Q: The target is the Fe-S cluster assembly protein HesB from Nocardioides: MLTMTENARDILRKIPDQPDQPAGAGLRIARSRGSRSTFTTALADAPRRGDEIVDHDGARVFLGPVAARRFTDARLDARTDVVGRIQFVVKHGS

The starting antibody Fv, numbered sequentially along each chain, is: VH: EVQLVQSGAELKKPGESLKISCKASGYDFDLYTIVWVRQMPGEGLEWMGSINPAESITRYSLSFEGRVTFSVDKSTTTAYLQWSSLKVSDSAIYYCAREPAIPSPENKFQPWGQGTLVTVSS VL: DIVMTQSPSSLSASVGDRVTITCRASQSISSYLNWYQQKPGKAPKVLIYAASSLQSGIPSRFSGSGSGSHFTLTISSLQPEDFATYYCQEYFSLYHSTFGQGTKVEIK

Modelled complex:
Amino acid sequence: MLTMTENARDILRKIPDQPDQPAGAGLRIARSRGSRSTFTTALADAPRRGDEIVDHDGARVFLGPVAARRFTDARLDARTDVVGRIQFVVKHGS
Amino acid sequence: EVQLVQSGAELKKPGESLKISCKASGYDFDLYTIVWVRQMPGEGLEWMGSINPAESITRYSLSFEGRVTFSVDKSTTTAYLQWSSLKVSDSAIYYCAREPAIPSPENKFQPWGQGTLVTVSS
Amino acid sequence: DIVMTQSPSSLSASVGDRVTITCRASQSISSYLNWYQQKPGKAPKVLIYAASSLQSGIPSRFSGSGSGSHFTLTISSLQPEDFATYYCQEYFSLYHSTFGQGTKVEIK
């Protein structure tokens, strides 16, 4: 099962509480169209049909079918990149 | 209600320093960046750069790097734009705006502050 | 840097007219383009995001289209309150963003 660091969980819990976000919002992780090894992370209003849902007290992640299989023992973290954007990264086996 | 409220108009002389503010309310300050936009009299909008308030990471347009400084005070959820030495060519309206810190195809600047008029004259 | 060029720089039109404003990017920006409206003495507000998505609360007479490097904002039936300046904005670039120079729409 995908796990989350405290930092990722704390950020993701806040998303459905934002005034301009739906109550069911979360982070969706799915395979990039046209790629076998690239995954996208993006905010989503709700899970798509067939997504696996990981939810810890309002910190929601929606895993597309490929992502759900790929990230079984992975850990999700959040970090700020050099231009000030919050990026979600998945690390295997940690 | 999500709001950005900017400090009032400034009348300054060349060479003086200035710090103007943008007070954010109604949302989690750390989830969004604050963007600064200049509008010179009778002209269009110019992106100046942005600041991520969680870690104070800044991004400056090449035209403004070294000319202005962005900062934040997280305890008051306020962003600042400052000059160490104003020039007459700094006379403009300065807007702050909110941008998502999490990258999204639906990225947009919303809301905007009301603008701060800065007039620099001898 | 990406250069955003709007056409026309200004136009005059009558109430009820269909108005078209274009925005061209110096390279492909996919659909990472917004349209803003600014009325005199007011802050800008977003009309269209992601090239074609209508912002909540914006009248349906506003529409956006295009992708790549050529984009269009259309006002299907110009109203007196649409007297404003319109800006496109790219957010494709990693390190900065760019506005078009603006298009002033005058009624009459």

A: All structures and outcomes here are computed, with no affinity measurements behind them.

Q: Heavy-chain L31, in CDR-H1, rests against the target's K14 and Q18. What does L31H do?

A: It is predicted to weaken binding greatly, and no reliable pose emerges. Leucine probably suits the nonpolar stems of those side chains better than a rigid, polar ring does. The starting design remains the current lead.

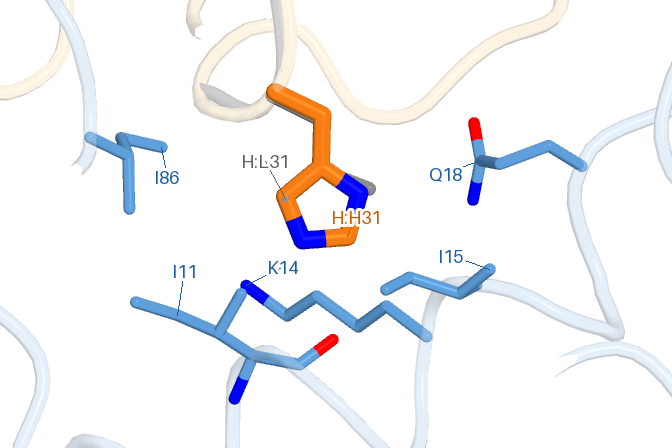
Heavy-chain L31H overlaid on the earlier pose near target K14 and Q18, with the old side chain gray, the new one orange and target residues blue. In every panel, a dashed line is a polar contact in that particular model; some don't hold up in repeat predictions, and the text doesn't count them.

Q: Heavy-chain E106, in CDR-H3, has no lasting contact with the target. What about E106K?

A: Predicted affinity increases, and this becomes the current lead. The lysine forms a salt bridge with target D45, while heavy-chain Y32 settles against target Q18. Reversing the charge likely turns a nearby acid into a partner.

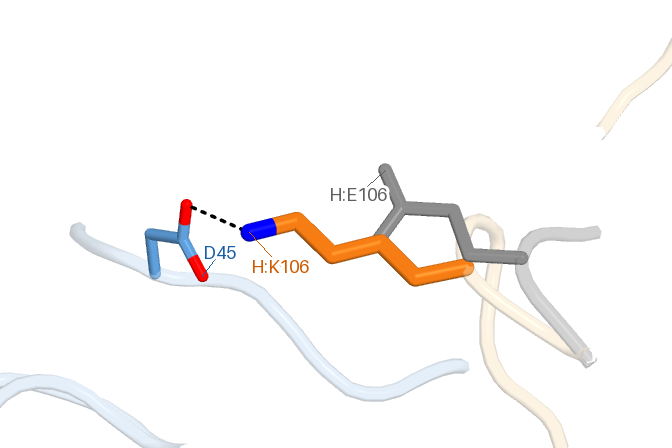
Heavy-chain E106K with target D45.

Q: In CDR-L3, light-chain F92 makes no consistent contact, while L94 lies against target V83 and R85. How does F92Y/L94Y fare?

A: The pair is predicted to be tolerated, without displacing the lead. Y92 still finds no partner. Y94 touches target V83 and D81 and hydrogen-bonds to the latter, perhaps an even trade for the R85 contact.

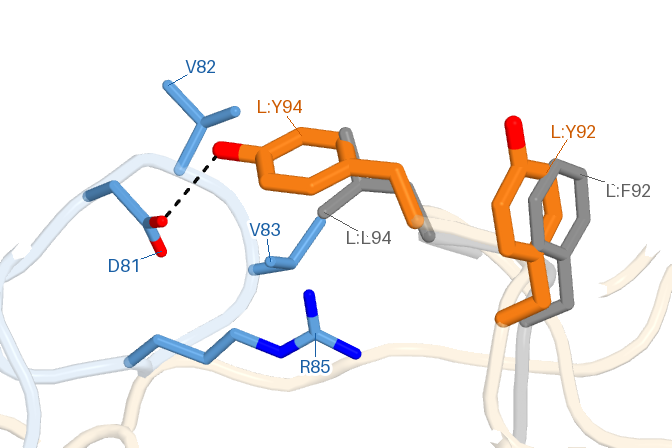
Light-chain F92Y/L94Y with target D81, V82, V83 and R85.

Q: Heavy-chain I102, in CDR-H3, nestles among target I15, L43, I86 and F88. What if I102D is combined with light-chain L94V, at the position beside target V83 and R85?

A: The variant is predicted to be severely damaging and has no dependable pose. Burying a carboxylate among hydrophobic residues is the likelier cause, though the two effects cannot be separated.

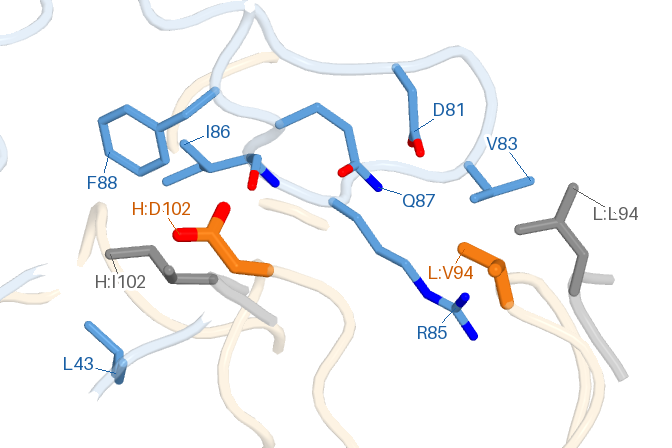
Heavy-chain I102D and light-chain L94V overlaid on the earlier pose near target L43, V83, R85, I86 and F88.

Q: Heavy-chain N107, in CDR-H3, holds no steady contact. What follows from N107Y?

A: It comes out ahead in the prediction and becomes the current lead. The tyrosine has no stable partner either. Heavy-chain E55 and P103 gain contacts with target T80 and A42, respectively, while heavy-chain Y32 and S104 lose theirs with target Q18 and L43. The benefit may be indirect, through loop shape.

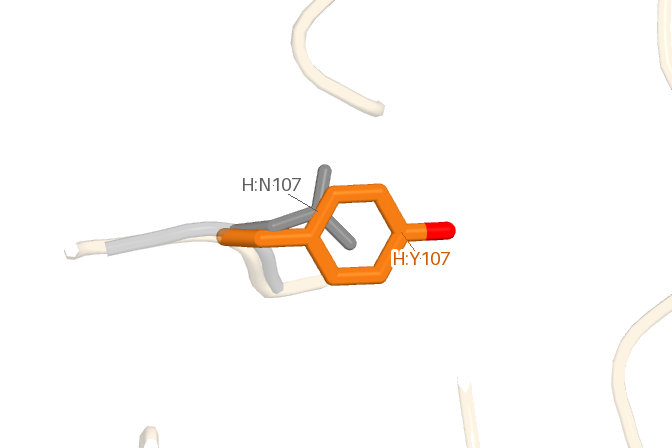
Heavy-chain N107Y, with no target residue close enough to draw.

Q: Heavy-chain L31 meets target K14 and Q18, and light-chain Y95, in CDR-L3, meets target V83. What about heavy-chain L31Q with light-chain Y95L?

A: Predicted affinity decreases sharply, leaving no trustworthy pose. As with histidine, a polar residue at heavy-chain 31 may be a poor replacement for leucine, but losing the light-chain ring could also matter.

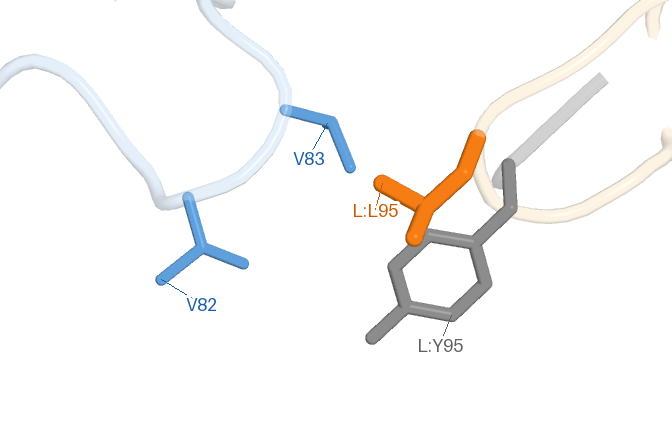
Light-chain Y95L overlaid on the earlier pose near target V82 and V83.

Q: In CDR-H1, heavy-chain Y27 grazes target Q18 and P19, and Y32 hydrogen-bonds to target D20. What does Y27T/Y32D do?

A: The modelled interface deteriorates badly, and the pose moves. T27 hydrogen-bonds to the target's D17 backbone, and D32 only brushes target Q18. Heavy-chain E99 gains a salt bridge to target R85, but heavy-chain R98 loses its bridge to target D20, and heavy-chain D28 its backbone bond to target Q18. Placing an acid near D20 may contribute.

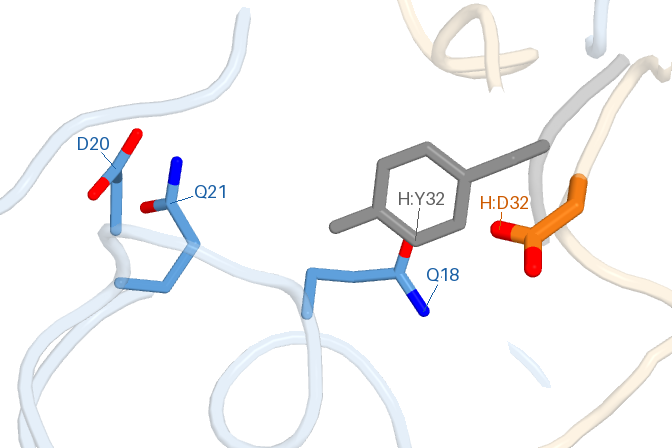
Heavy-chain Y32D with target Q18, D20 and Q21.

Q: Light-chain L94 sits against target V83. What happens with L94E?

A: Predicted affinity is essentially unchanged, so the lead stays. The glutamate only skims target V83 and R85, and heavy-chain E55 loses contact with target T80. Leucine's packing here seems dispensable.

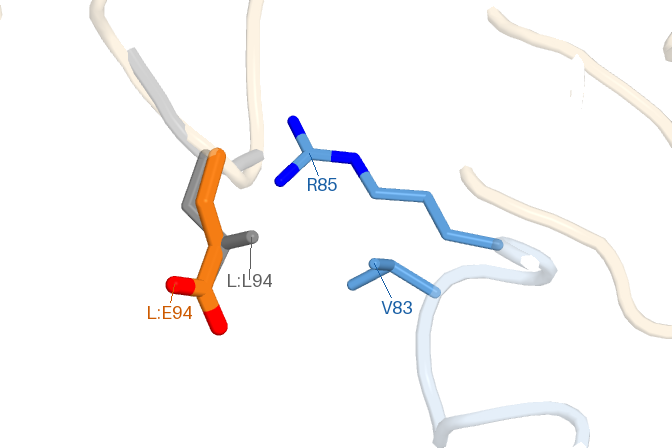
Light-chain L94E with target V83 and R85.

Q: Heavy-chain P105, in CDR-H3, lightly touches target A42 and L43. How does P105N compare?

A: It comes out behind in the prediction. Asparagine keeps only a faint contact with L43. So small a contact change explains little, but proline may help hold the loop's shape.

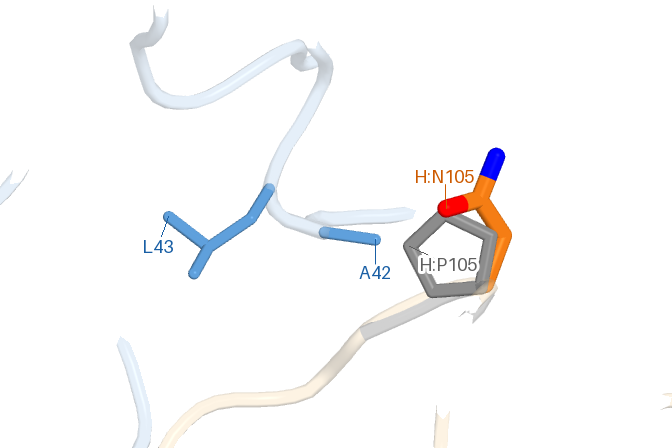
Heavy-chain P105N with target A42 and L43.

Q: Heavy-chain Y32 hydrogen-bonds to target D20, and heavy-chain R59, in CDR-H2, leans on target V83. What about Y32R/R59L?

A: Together they are predicted to weaken binding substantially. R32 forms a salt bridge with D20 and L59 still meets V83, but heavy-chain D28 and E55 lose their packing against target K14 and T80. The new charge pair evidently cannot rescue the variant, and which substitution hurts is unclear.

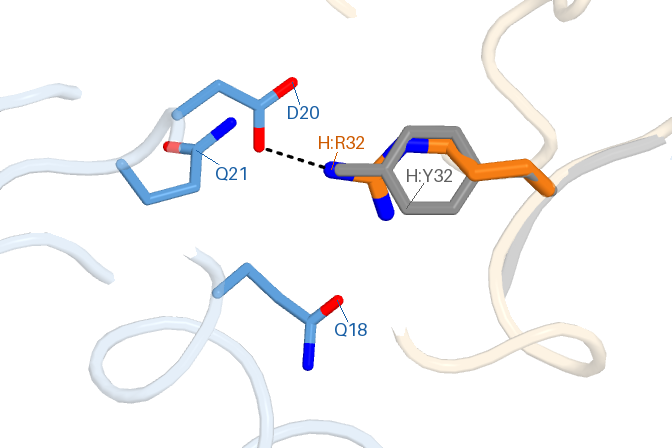
Heavy-chain Y32R with target Q18, D20 and Q21.

Q: Heavy-chain I102 fits against target L43, I86 and F88. What does I102Y do?

A: Predicted affinity decreases. The tyrosine contacts target I15, L43 and I86 and hydrogen-bonds to target Q21, while heavy-chain P103 trades target A42 for F88. This hydrophobic patch probably fits a branched aliphatic side chain better than a bulky ring or a charge.

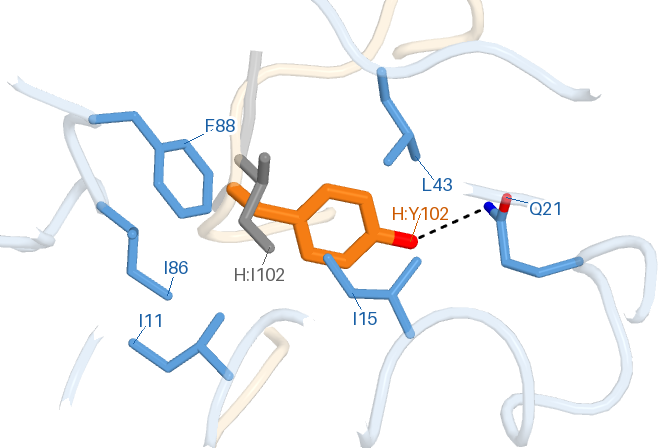
Heavy-chain I102Y with target I15, Q21, L43, I86 and F88.

Q: Heavy-chain T33, in CDR-H1, just reaches target G84, and heavy-chain S104, in CDR-H3, grazes target A42 and L43. How does T33L/S104T fare?

A: The modelled interface improves, making this the current lead. L33 brushes target G84 and R85, and T104 packs against L43, plausibly helped by its extra methyl group. Heavy-chain E55 gains a hydrogen bond to target T80, and heavy-chain E99 a salt bridge to target R85. Either substitution, or both, could be responsible.

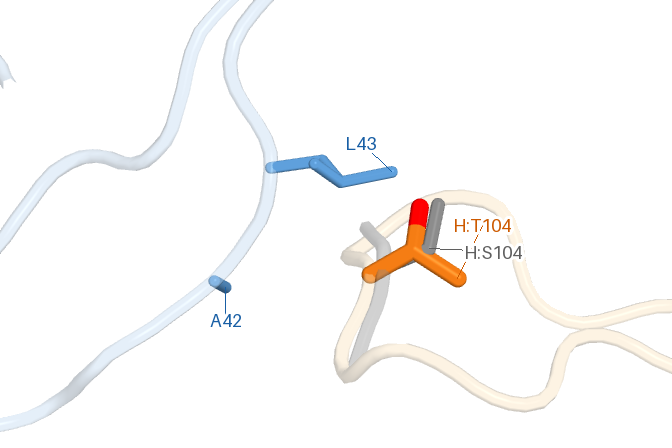
Heavy-chain S104T with target A42 and L43.

Q: Heavy-chain Y32 now lies loosely by target Q18, D20 and Q21, and heavy-chain R98, in CDR-H3, forms a salt bridge with D20. What about Y32F/R98E?

A: The pair is predicted to be highly damaging. Neither new residue holds a contact, and heavy-chain D28 loses its backbone bond to target Q18. Gains elsewhere, including a bridge from heavy-chain D30 to target K14, do not compensate. Reversing the charge facing D20 is the likeliest cause, though the missing hydroxyl may count too.

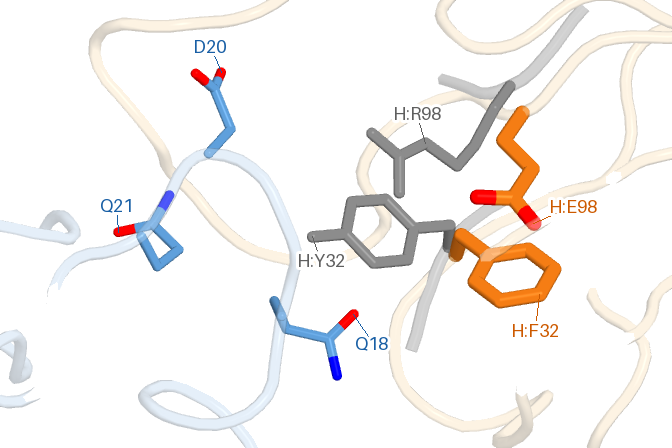
Heavy-chain Y32F/R98E with target Q18, D20 and Q21.

Q: Heavy-chain D28, in CDR-H1, packs and forms a salt bridge with target K14, and makes a backbone hydrogen bond with target Q18. What does D28N do?

A: It is predicted to be tolerated, and the lead is unchanged. The backbone bond survives, while the K14 contacts disappear and heavy-chain I102 loses target F88. The salt bridge apparently adds little, perhaps because water competes for it.

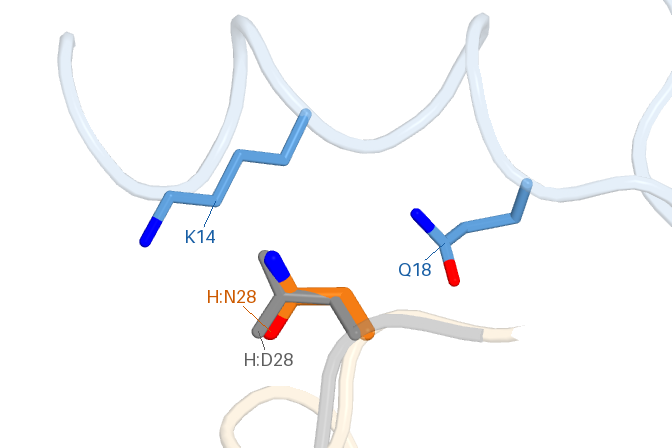
Heavy-chain D28N with target K14 and Q18.

Q: Heavy-chain L33 skims target G84 and R85, while heavy-chain R59 touches target V83, close to the like charge of R85. What about L33R/R59Y?

A: It comes out far behind in the prediction. R33 hydrogen-bonds to the V83 backbone and presses against R85, while Y59 hardly reaches V83. The heavy-chain E55 bond to target T80, the heavy-chain E99 bridge to R85 and the light-chain L94 contact with V83 all vanish. Crowding R85 with another arginine may be costly, as may losing R59.

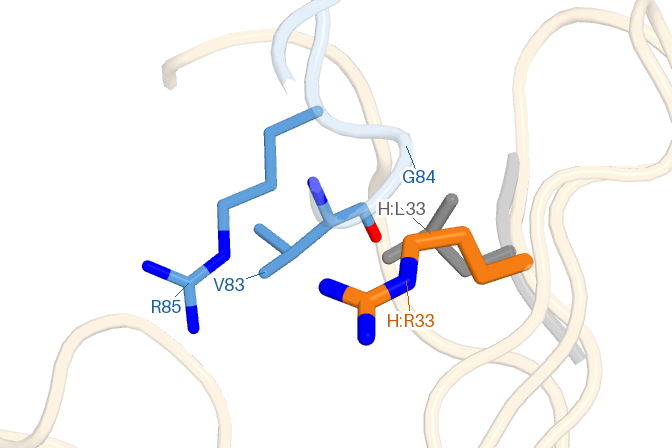
Heavy-chain L33R with target V83, G84 and R85.

Q: Light-chain L94 rests on target V83. How does L94N compare?

A: Predicted affinity stays about level, so the lead is kept. Asparagine exchanges that packing for a hydrogen bond to target R85. Along with the tyrosine and glutamate variants, this suggests a permissive position.

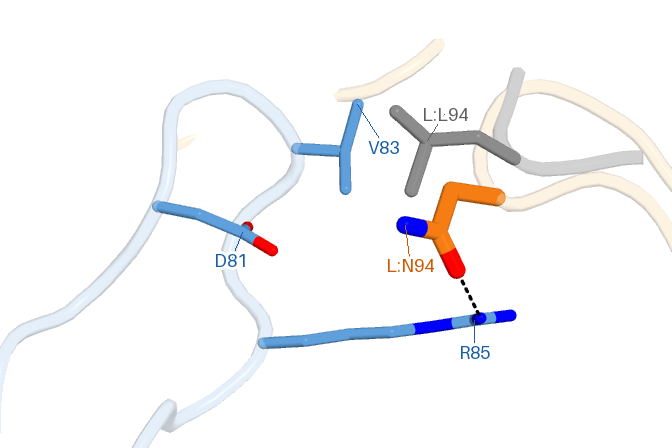
Light-chain L94N with target D81, V83 and R85.

Q: Which design is best overall?

A: The lead carrying heavy-chain T33L/S104T/E106K/N107Y, which is predicted to bind far more strongly than the start. In its confidently modelled interface, heavy-chain Y107 also hydrogen-bonds to target R85. Its sequence is: VH: EVQLVQSGAELKKPGESLKISCKASGYDFDLYLIVWVRQMPGEGLEWMGSINPAESITRYSLSFEGRVTFSVDKSTTTAYLQWSSLKVSDSAIYYCAREPAIPTPKYKFQPWGQGTLVTVSS VL: DIVMTQSPSSLSASVGDRVTITCRASQSISSYLNWYQQKPGKAPKVLIYAASSLQSGIPSRFSGSGSGSHFTLTISSLQPEDFATYYCQEYFSLYHSTFGQGTKVEIK

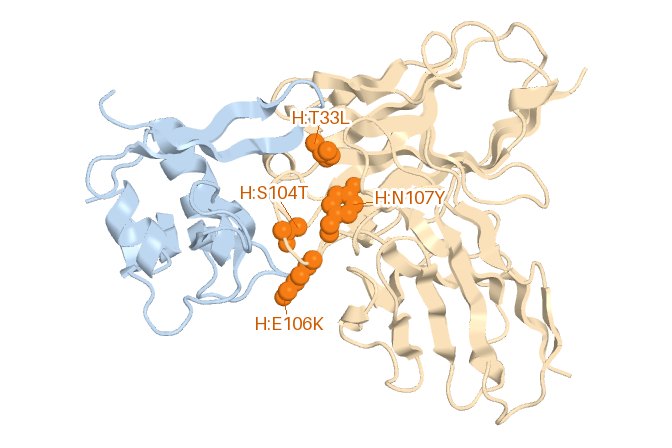
The whole final complex, with the target pale blue, the binder pale orange and side chains that differ from the start as orange spheres.

Q: What does this target want from a binder?

A: The predictions favor hydrophobic packing flanked by matched charges. Heavy-chain I102 supplies an aliphatic side chain for target L43, I86 and F88, while heavy-chain A101 and P103 make backbone hydrogen bonds with I86 and L43. Heavy-chain P105 and Y107 are preferred, possibly for loop shape, and L33 and T104 are favored as a pair. Heavy-chain L31 provides a nonpolar surface for target K14 and Q18.

Positive heavy-chain R98 and K106 meet target D20 and D45, and negative heavy-chain E99 meets target R85. Heavy-chain N52, E55, I57 and R59, with light-chain Y95, cover the target's T80, V83 and G84. Light-chain 94 accepts varied side chains, and heavy-chain 28 need not be charged.

The predictions argue against polar replacements at heavy-chain 31, a bulky ring at 102 and swapping the proline at 105 for asparagine. Paired substitutions also suggest, less certainly, avoiding acids at heavy-chain 98 and 102, arginine at 33, and replacement of heavy-chain Y32 or R59.